Substitutions in a minibinder against pantetheine-phosphate adenylyltransferase

The target was pantetheine-phosphate adenylyltransferase from an unclassified Mycoplasma.

Target sequence: MAKFQTQRAILAGSFDPWHEGHQSVLEAGLEIFTQVIVLVANNPTKKQTPMSLRLAQVQKKVRHPRAVVKSLTQGYVADFARQAGINFLIRGVRGDADWNYERELALANQKINPNLKTIFFLAKPEQASLSSSALRPNID

Starting binder sequence: DEFKEALKEFSNMSEVLSDALKAFSNEVENPEGPSKTFLRAFLKVVKDYRMALKIFLEELEKEIKRQ

Every structure and binding outcome here is a computer prediction, and none was measured in an experiment.

With E15Q+F38L+A52P, the binder's predicted hold on the target loosened sharply, and the model could not place it reliably. In the starting binder, Glu15 had formed a salt bridge with target Arg8, Phe38 had rested against target Arg63, His64 and Pro65, and Ala52 had touched target Phe4. The design removed a charge, replaced an aromatic ring and put proline in a helix, and any of these could have hurt.

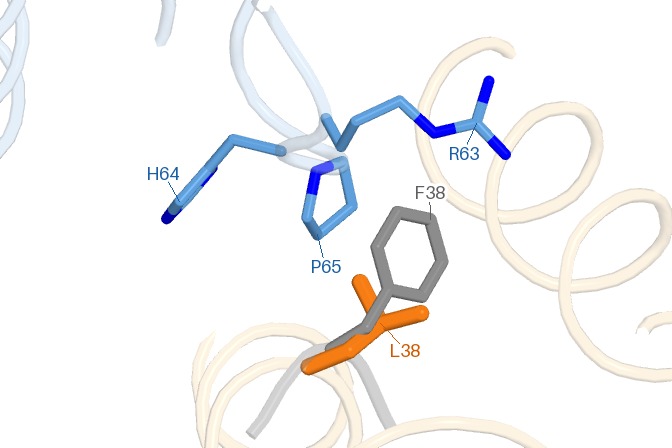
Binder substitution F38L beside target Arg63, His64 and Pro65, with the old side chain in gray, the new one in orange and target residues in blue. Only one of the repeated predictions is pictured each time, with dashes for its possible hydrogen bonds; some don't hold up in repeat predictions, and the text doesn't count them.

E9L+A20P+K44A was expected to lower affinity greatly and left no dependable binding pose. Binder Glu9 had hydrogen bonded to target Thr6, which a leucine side chain cannot do. Binder Ala20 had touched target Pro65 from the first helix, which proline might distort, while Lys44 had made no lasting contact. The effects could not be separated.

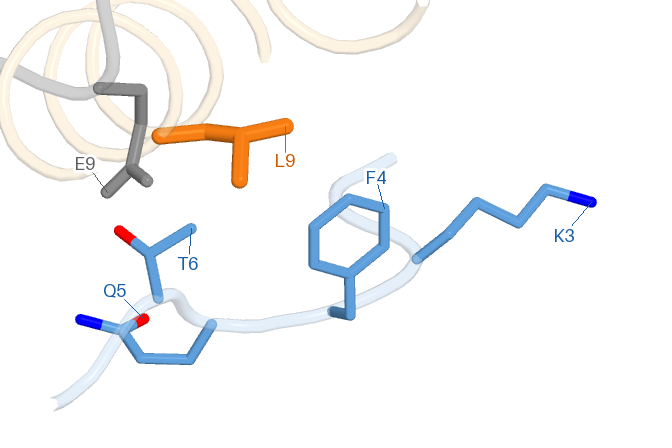
Binder substitution E9L near target Lys3, Phe4, Gln5 and Thr6.

With A20K alone, the binder appeared in the model to bind far less tightly, again without a reliable pose. The small binder alanine had sat against target Pro65. A long, charged lysine may have lacked room there, and nearby target arginines may have repelled it.

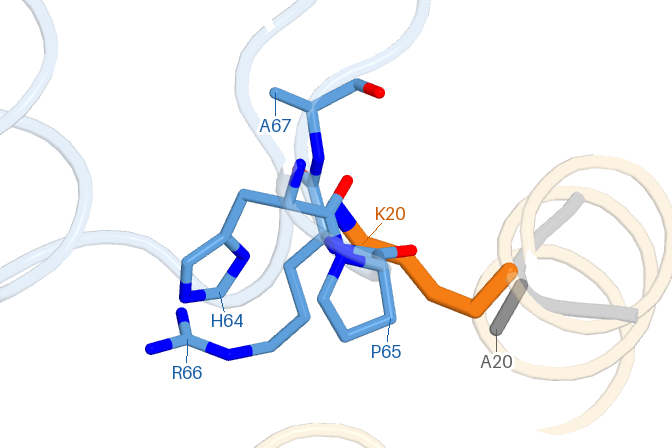
Binder substitution A20K, overlaid on the earlier design's pose, near target His64, Pro65, Arg66 and Ala67.

With E9N, the predicted hold tightened, and this design became the baseline. Like the glutamate before it, binder Asn9 touched target Phe4 and Gln5 and hydrogen bonded to Thr6 and its backbone, but it also bonded to the backbone of Phe4. An amide can both donate and accept hydrogen bonds, which probably suited the exposed backbone of this loop.

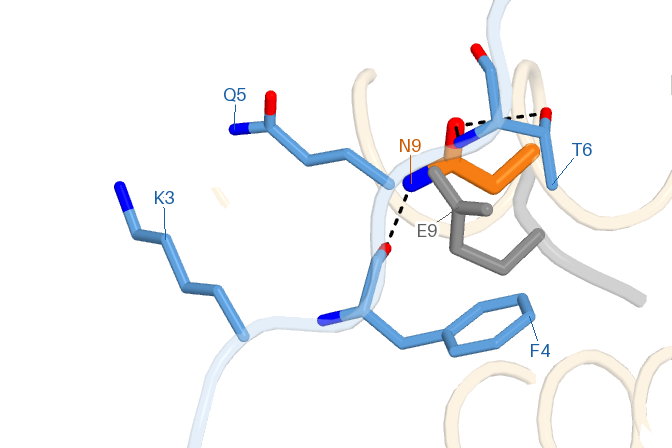
Binder substitution E9N near target Lys3, Phe4, Gln5 and Thr6.

V16S+E27Y+F42M was expected to reduce affinity severely, and its position on the target was uncertain. Binder Val16 had nestled against target Arg8, Thr34 and Gln35, Glu27 had paired with target Arg63, and Phe42 had touched target Pro65. Giving up nonpolar surface, a salt bridge and a ring together may have been too much.

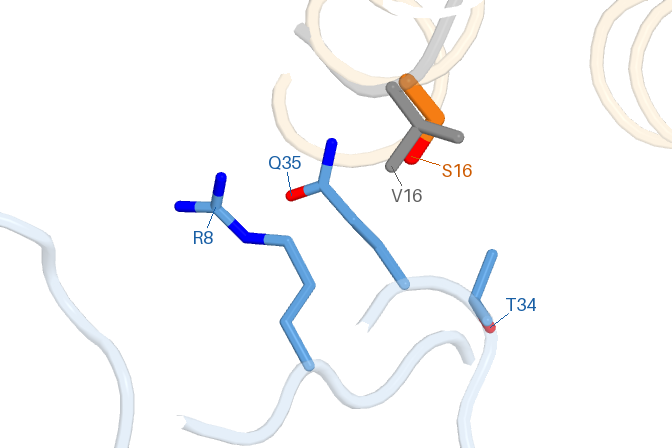
Binder substitution V16S, overlaid on the earlier design's pose, near target Arg8, Thr34 and Gln35.

With E5P+E15H+F38M, modelled binding appeared much weaker, and no trustworthy pose emerged. In the baseline, binder Glu5 had a salt bridge to target Lys3 and a hydrogen bond to Gln5. This design took away that acid, the acid facing target Arg8 and the ring beside target Pro65, so no single cause stood out.

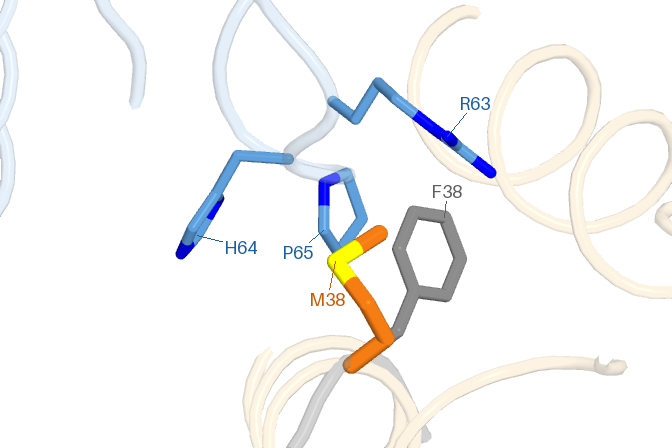
Binder substitution F38M near target Arg63, His64 and Pro65.

With F38Y, the computed grip on the target grew firmer, and the tyrosine joined the baseline. Binder Tyr38 lay against target Arg63, His64 and Pro65, just as phenylalanine had. Flat rings generally fit well against proline and histidine, but the unchanged contacts did not explain the gain.

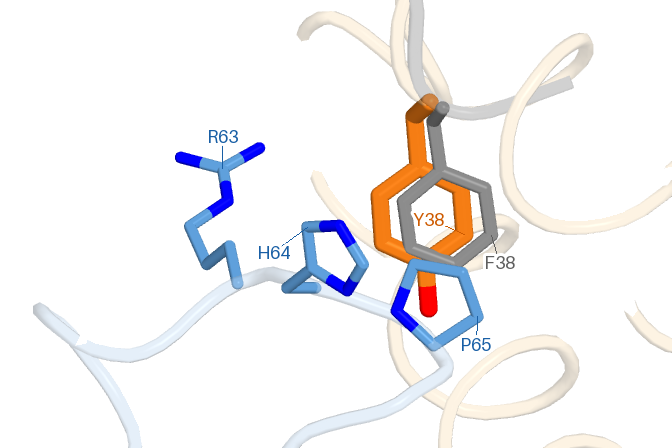
Binder substitution F38Y near target Arg63, His64 and Pro65.

A41E+D48E+A52V was expected to raise affinity, and all three substitutions were carried forward. Binder Ala41 had touched only target Pro65, whereas Glu41 also reached His64 and formed a salt bridge with Arg66. Binder Glu48, longer than the aspartate it replaced, kept the contact with target Phe4 and added hydrogen bonds to Thr6 and Thr34. Val52 stayed against target Phe4.

There were costs too. Binder Lys44 came close to the similarly charged target Arg66, Glu5 lost its bond to target Gln5, and Asn9 gave up some contacts while keeping its backbone bonds. The new polar links plausibly outweighed these, though this design could not apportion the credit.

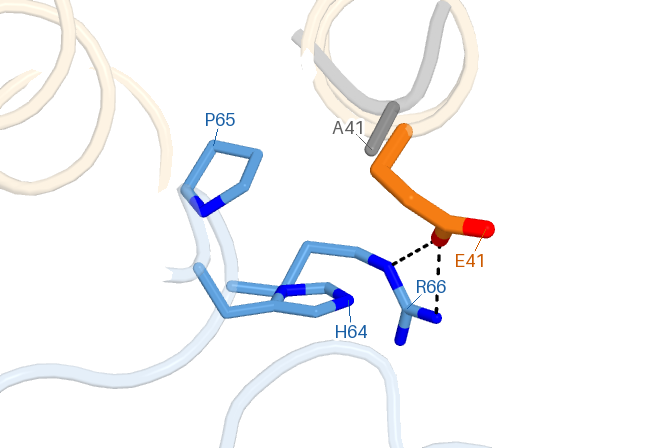
Binder substitution A41E near target His64, Pro65 and Arg66.

With P31G, the binder appeared in the prediction to bind about as tightly, so the baseline stood. Neither residue in this binder loop made lasting contact with the target. Binder Tyr38 lost touch with target Arg63 at no evident cost.

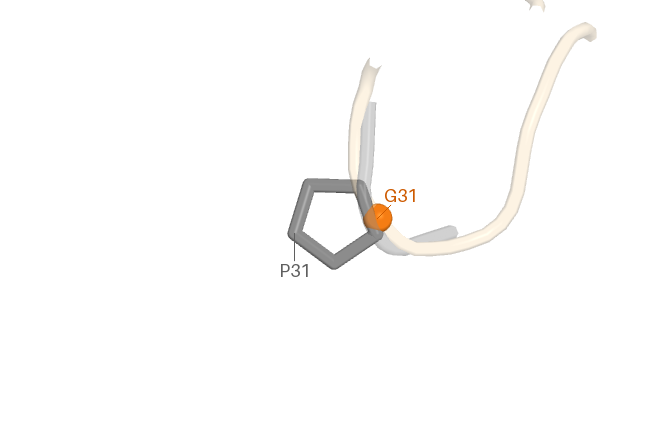
Binder substitution P31G, with no target residue close enough to draw.

With E48R, the predicted hold loosened. Binder Arg48 touched target Gln5 in place of Phe4 and Thr34, and the hydrogen bonds to Thr6 and Thr34 disappeared. Binder Asn9 also lost its backbone bonds, and Met51 left target Phe4. The long, positive side chain could not accept hydrogen bonds as glutamate had, and it seems to have unsettled its neighbors as well.

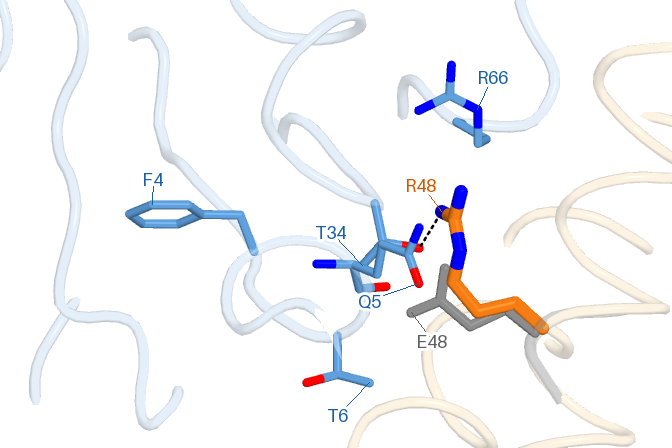
Binder substitution E48R near target Phe4, Gln5, Thr6, Thr34 and Arg66.

E15Q on its own was expected to lower affinity. Binder Glu15 had formed a salt bridge with target Arg8, which the neutral glutamine only grazed. Binder Glu48 also lost its bond to target Thr6, and small gains elsewhere did not compensate. Since glutamine and glutamate are similar in size, the charge was probably what mattered.

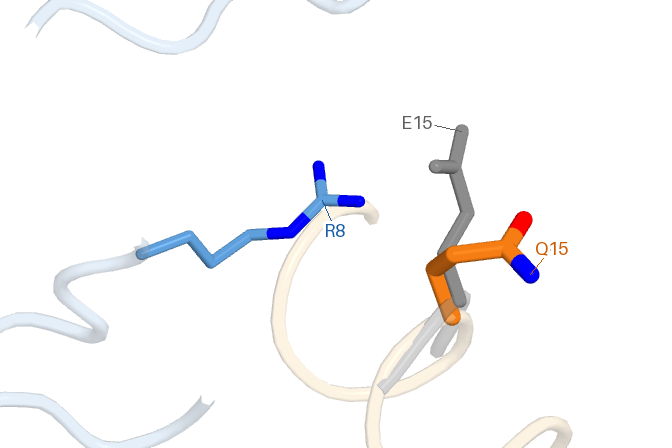
Binder substitution E15Q beside target Arg8.

With D19E+Y38W+E48Q, the modelled binder appeared to bind far less tightly. Binder Glu19 still touched target Val68 but lacked the aspartate's hydrogen bond to Gln35. Trp38 kept target His64 and Pro65 but not Arg63. Gln48 kept the bond to target Thr34 but traded Phe4 and Thr6 for Gln5 and its backbone. As with E48R, binder Asn9 lost its backbone bonds, which hinted that position 48 was part of the problem.

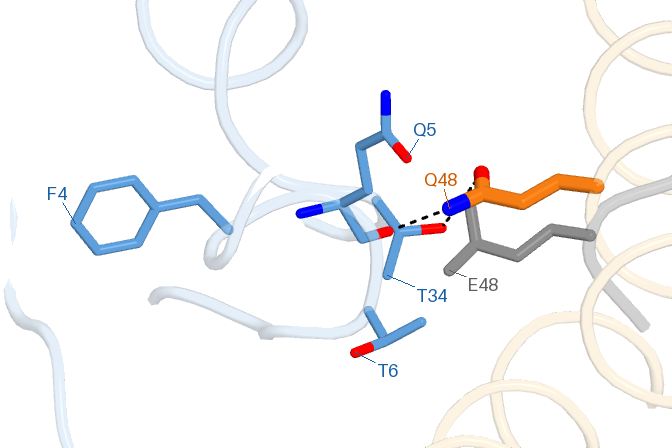
Binder substitution E48Q near target Phe4, Gln5, Thr6 and Thr34.

With E5D, the predicted hold was essentially unchanged, and the substitution was not kept. By this stage binder Glu5 only brushed target Gln5, and the shorter aspartate made no persistent contact. There was apparently little to lose here.

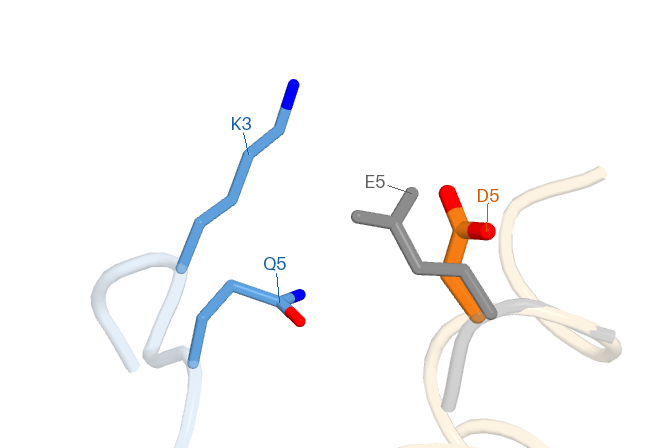
Binder substitution E5D near target Lys3 and Gln5.

E48R+M51E+E59D was expected to weaken binding. Binder Arg48 again abandoned the threonine bonds, this time meeting target Met1 and Gln5, and Asn9 again lost its backbone bonds. Binder Met51 had rested on target Phe4, whereas the charged Glu51 found no partner, and position 59 made no regular contact before or after. The arginine alone could have accounted for the decline.

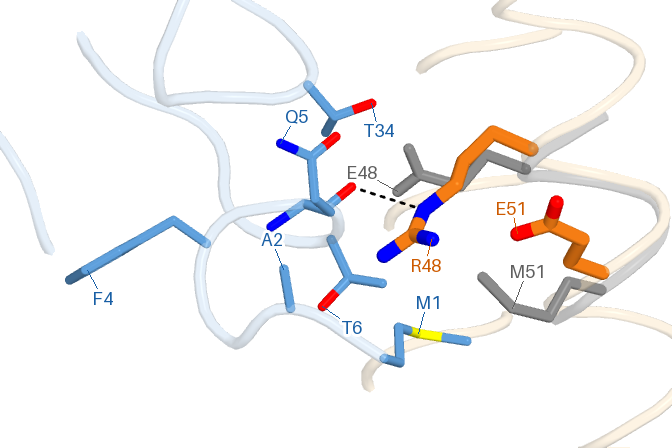
Binder substitutions E48R and M51E near target Met1, Ala2, Phe4, Gln5, Thr6 and Thr34.

With E41L, binding appeared much weaker in the model. Binder Leu41 still lay against target His64 and Pro65 but could not form the salt bridge with Arg66. Binder Glu48 also lost its contact with target Phe4 and its bond to Thr6. Filling the space was evidently not enough, and the negative charge probably helped anchor the second helix.

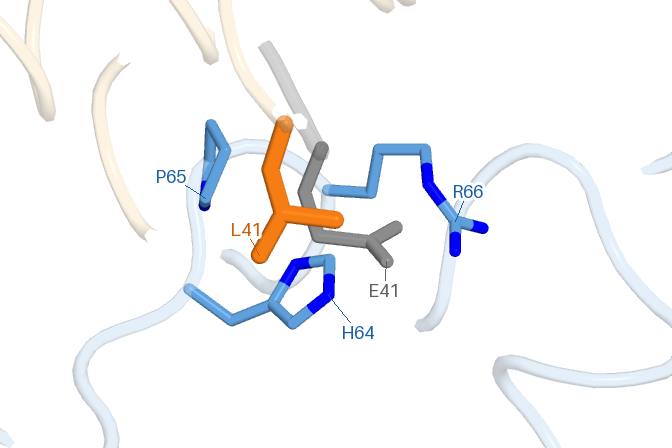
Binder substitution E41L near target His64, Pro65 and Arg66.

With the reversal Y38F, the computed hold stayed about the same, and the baseline kept tyrosine. Either binder ring met target Arg63, His64 and Pro65, and binder Asn9 regained a bond to target Thr6. Tyrosine's earlier advantage thus seemed to depend on the rest of the design, with no clear need for its hydroxyl here.

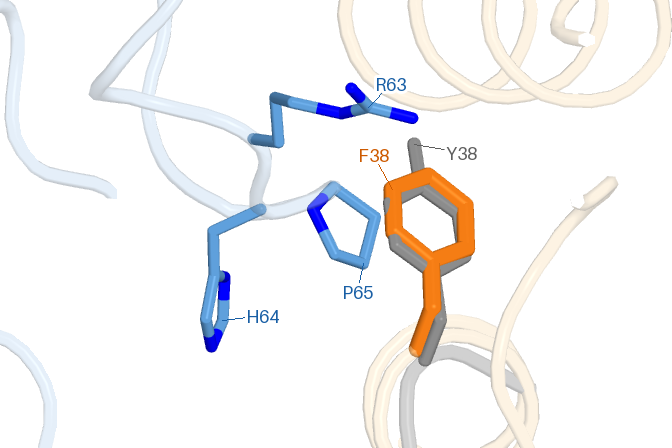
Binder substitution Y38F near target Arg63, His64 and Pro65.

D1N+P31G+V46I was expected to increase affinity, and this design became the baseline. None of these binder positions had steady contact with the target before or after, and binder Ala20 lost its contact with target Pro65, so the contacts offered no explanation. P31G alone had made little difference. An effect on the binder's own fold was possible but unproven.

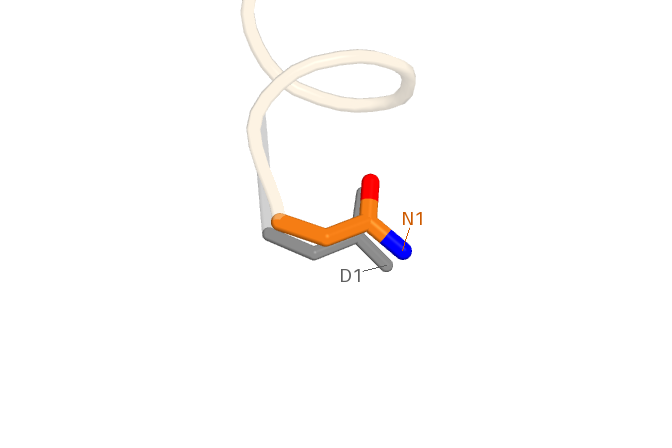
Binder substitution D1N, with no target residue close enough to draw.

With D19L, the binder appeared in the prediction to bind less tightly. Binder Leu19 kept the contact with target Val68 but lost the aspartate's hydrogen bond to Gln35. A nonpolar side chain might seem a good match for valine, but the polar link was probably worth more.

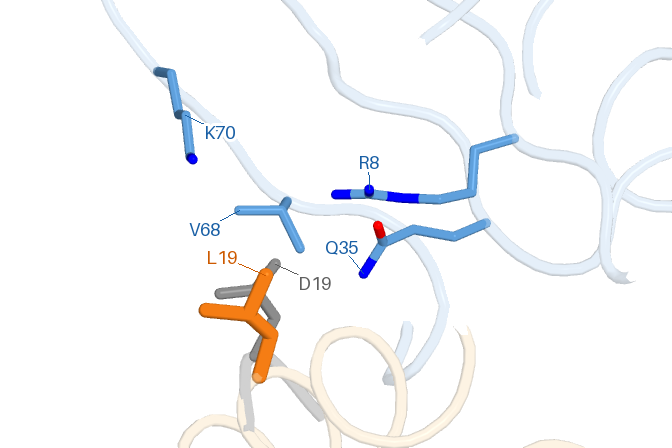
Binder substitution D19L near target Arg8, Gln35, Val68 and Lys70.

The best design overall was the baseline reached with D1N+P31G+V46I, which also carried E9N, F38Y and A41E+D48E+A52V. It was predicted to bind far better than the starting binder, and its interface was modelled with confidence.

Final binder sequence: NEFKEALKNFSNMSEVLSDALKAFSNEVENGEGPSKTYLREFLKVIKEYRMVLKIFLEELEKEIKRQ

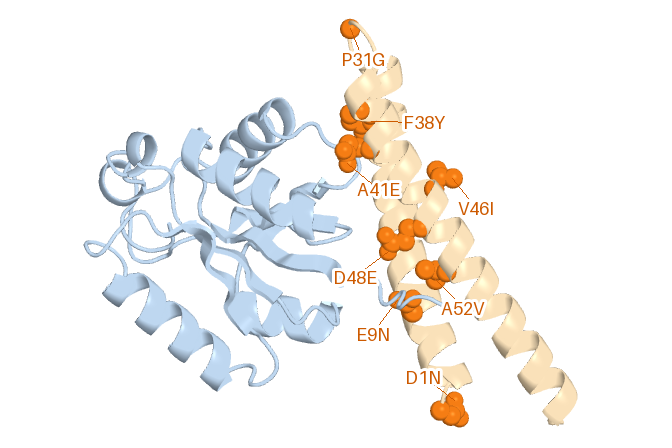
The final complex, with the target in pale blue, the binder in pale orange and side chains that differ from the start as orange spheres.

For this target, the predictions favor acidic binder residues opposite its arginines: Glu41 at Arg66 and Glu15 at Arg8, each supported by a single substitution, and Glu27 at Arg63, which was never changed alone. They also favor well-matched hydrogen bonding partners, with binder Asn9 at the backbone of target Phe4 and Thr6, Glu48 at target Thr6 and Thr34, and Asp19 at target Gln35.

Around target Pro65, the predictions favor phenylalanine or tyrosine at binder position 38 and a small residue at 20. Nonpolar binder residues completed the modelled interface, with Met13 against target Thr6 and Thr34, Val16 against Arg8 and Gln35, Phe42 against Pro65, Val45 against Arg66, Met51 against Phe4 and Ile55 against Met1, though none was tested individually.

The predictions argue against removing the binder's charge at 15 or 41, and against leucine at 19, lysine at 20 or arginine at 48. Proline in the binder's helices also looks risky, although it was only ever tried alongside other substitutions.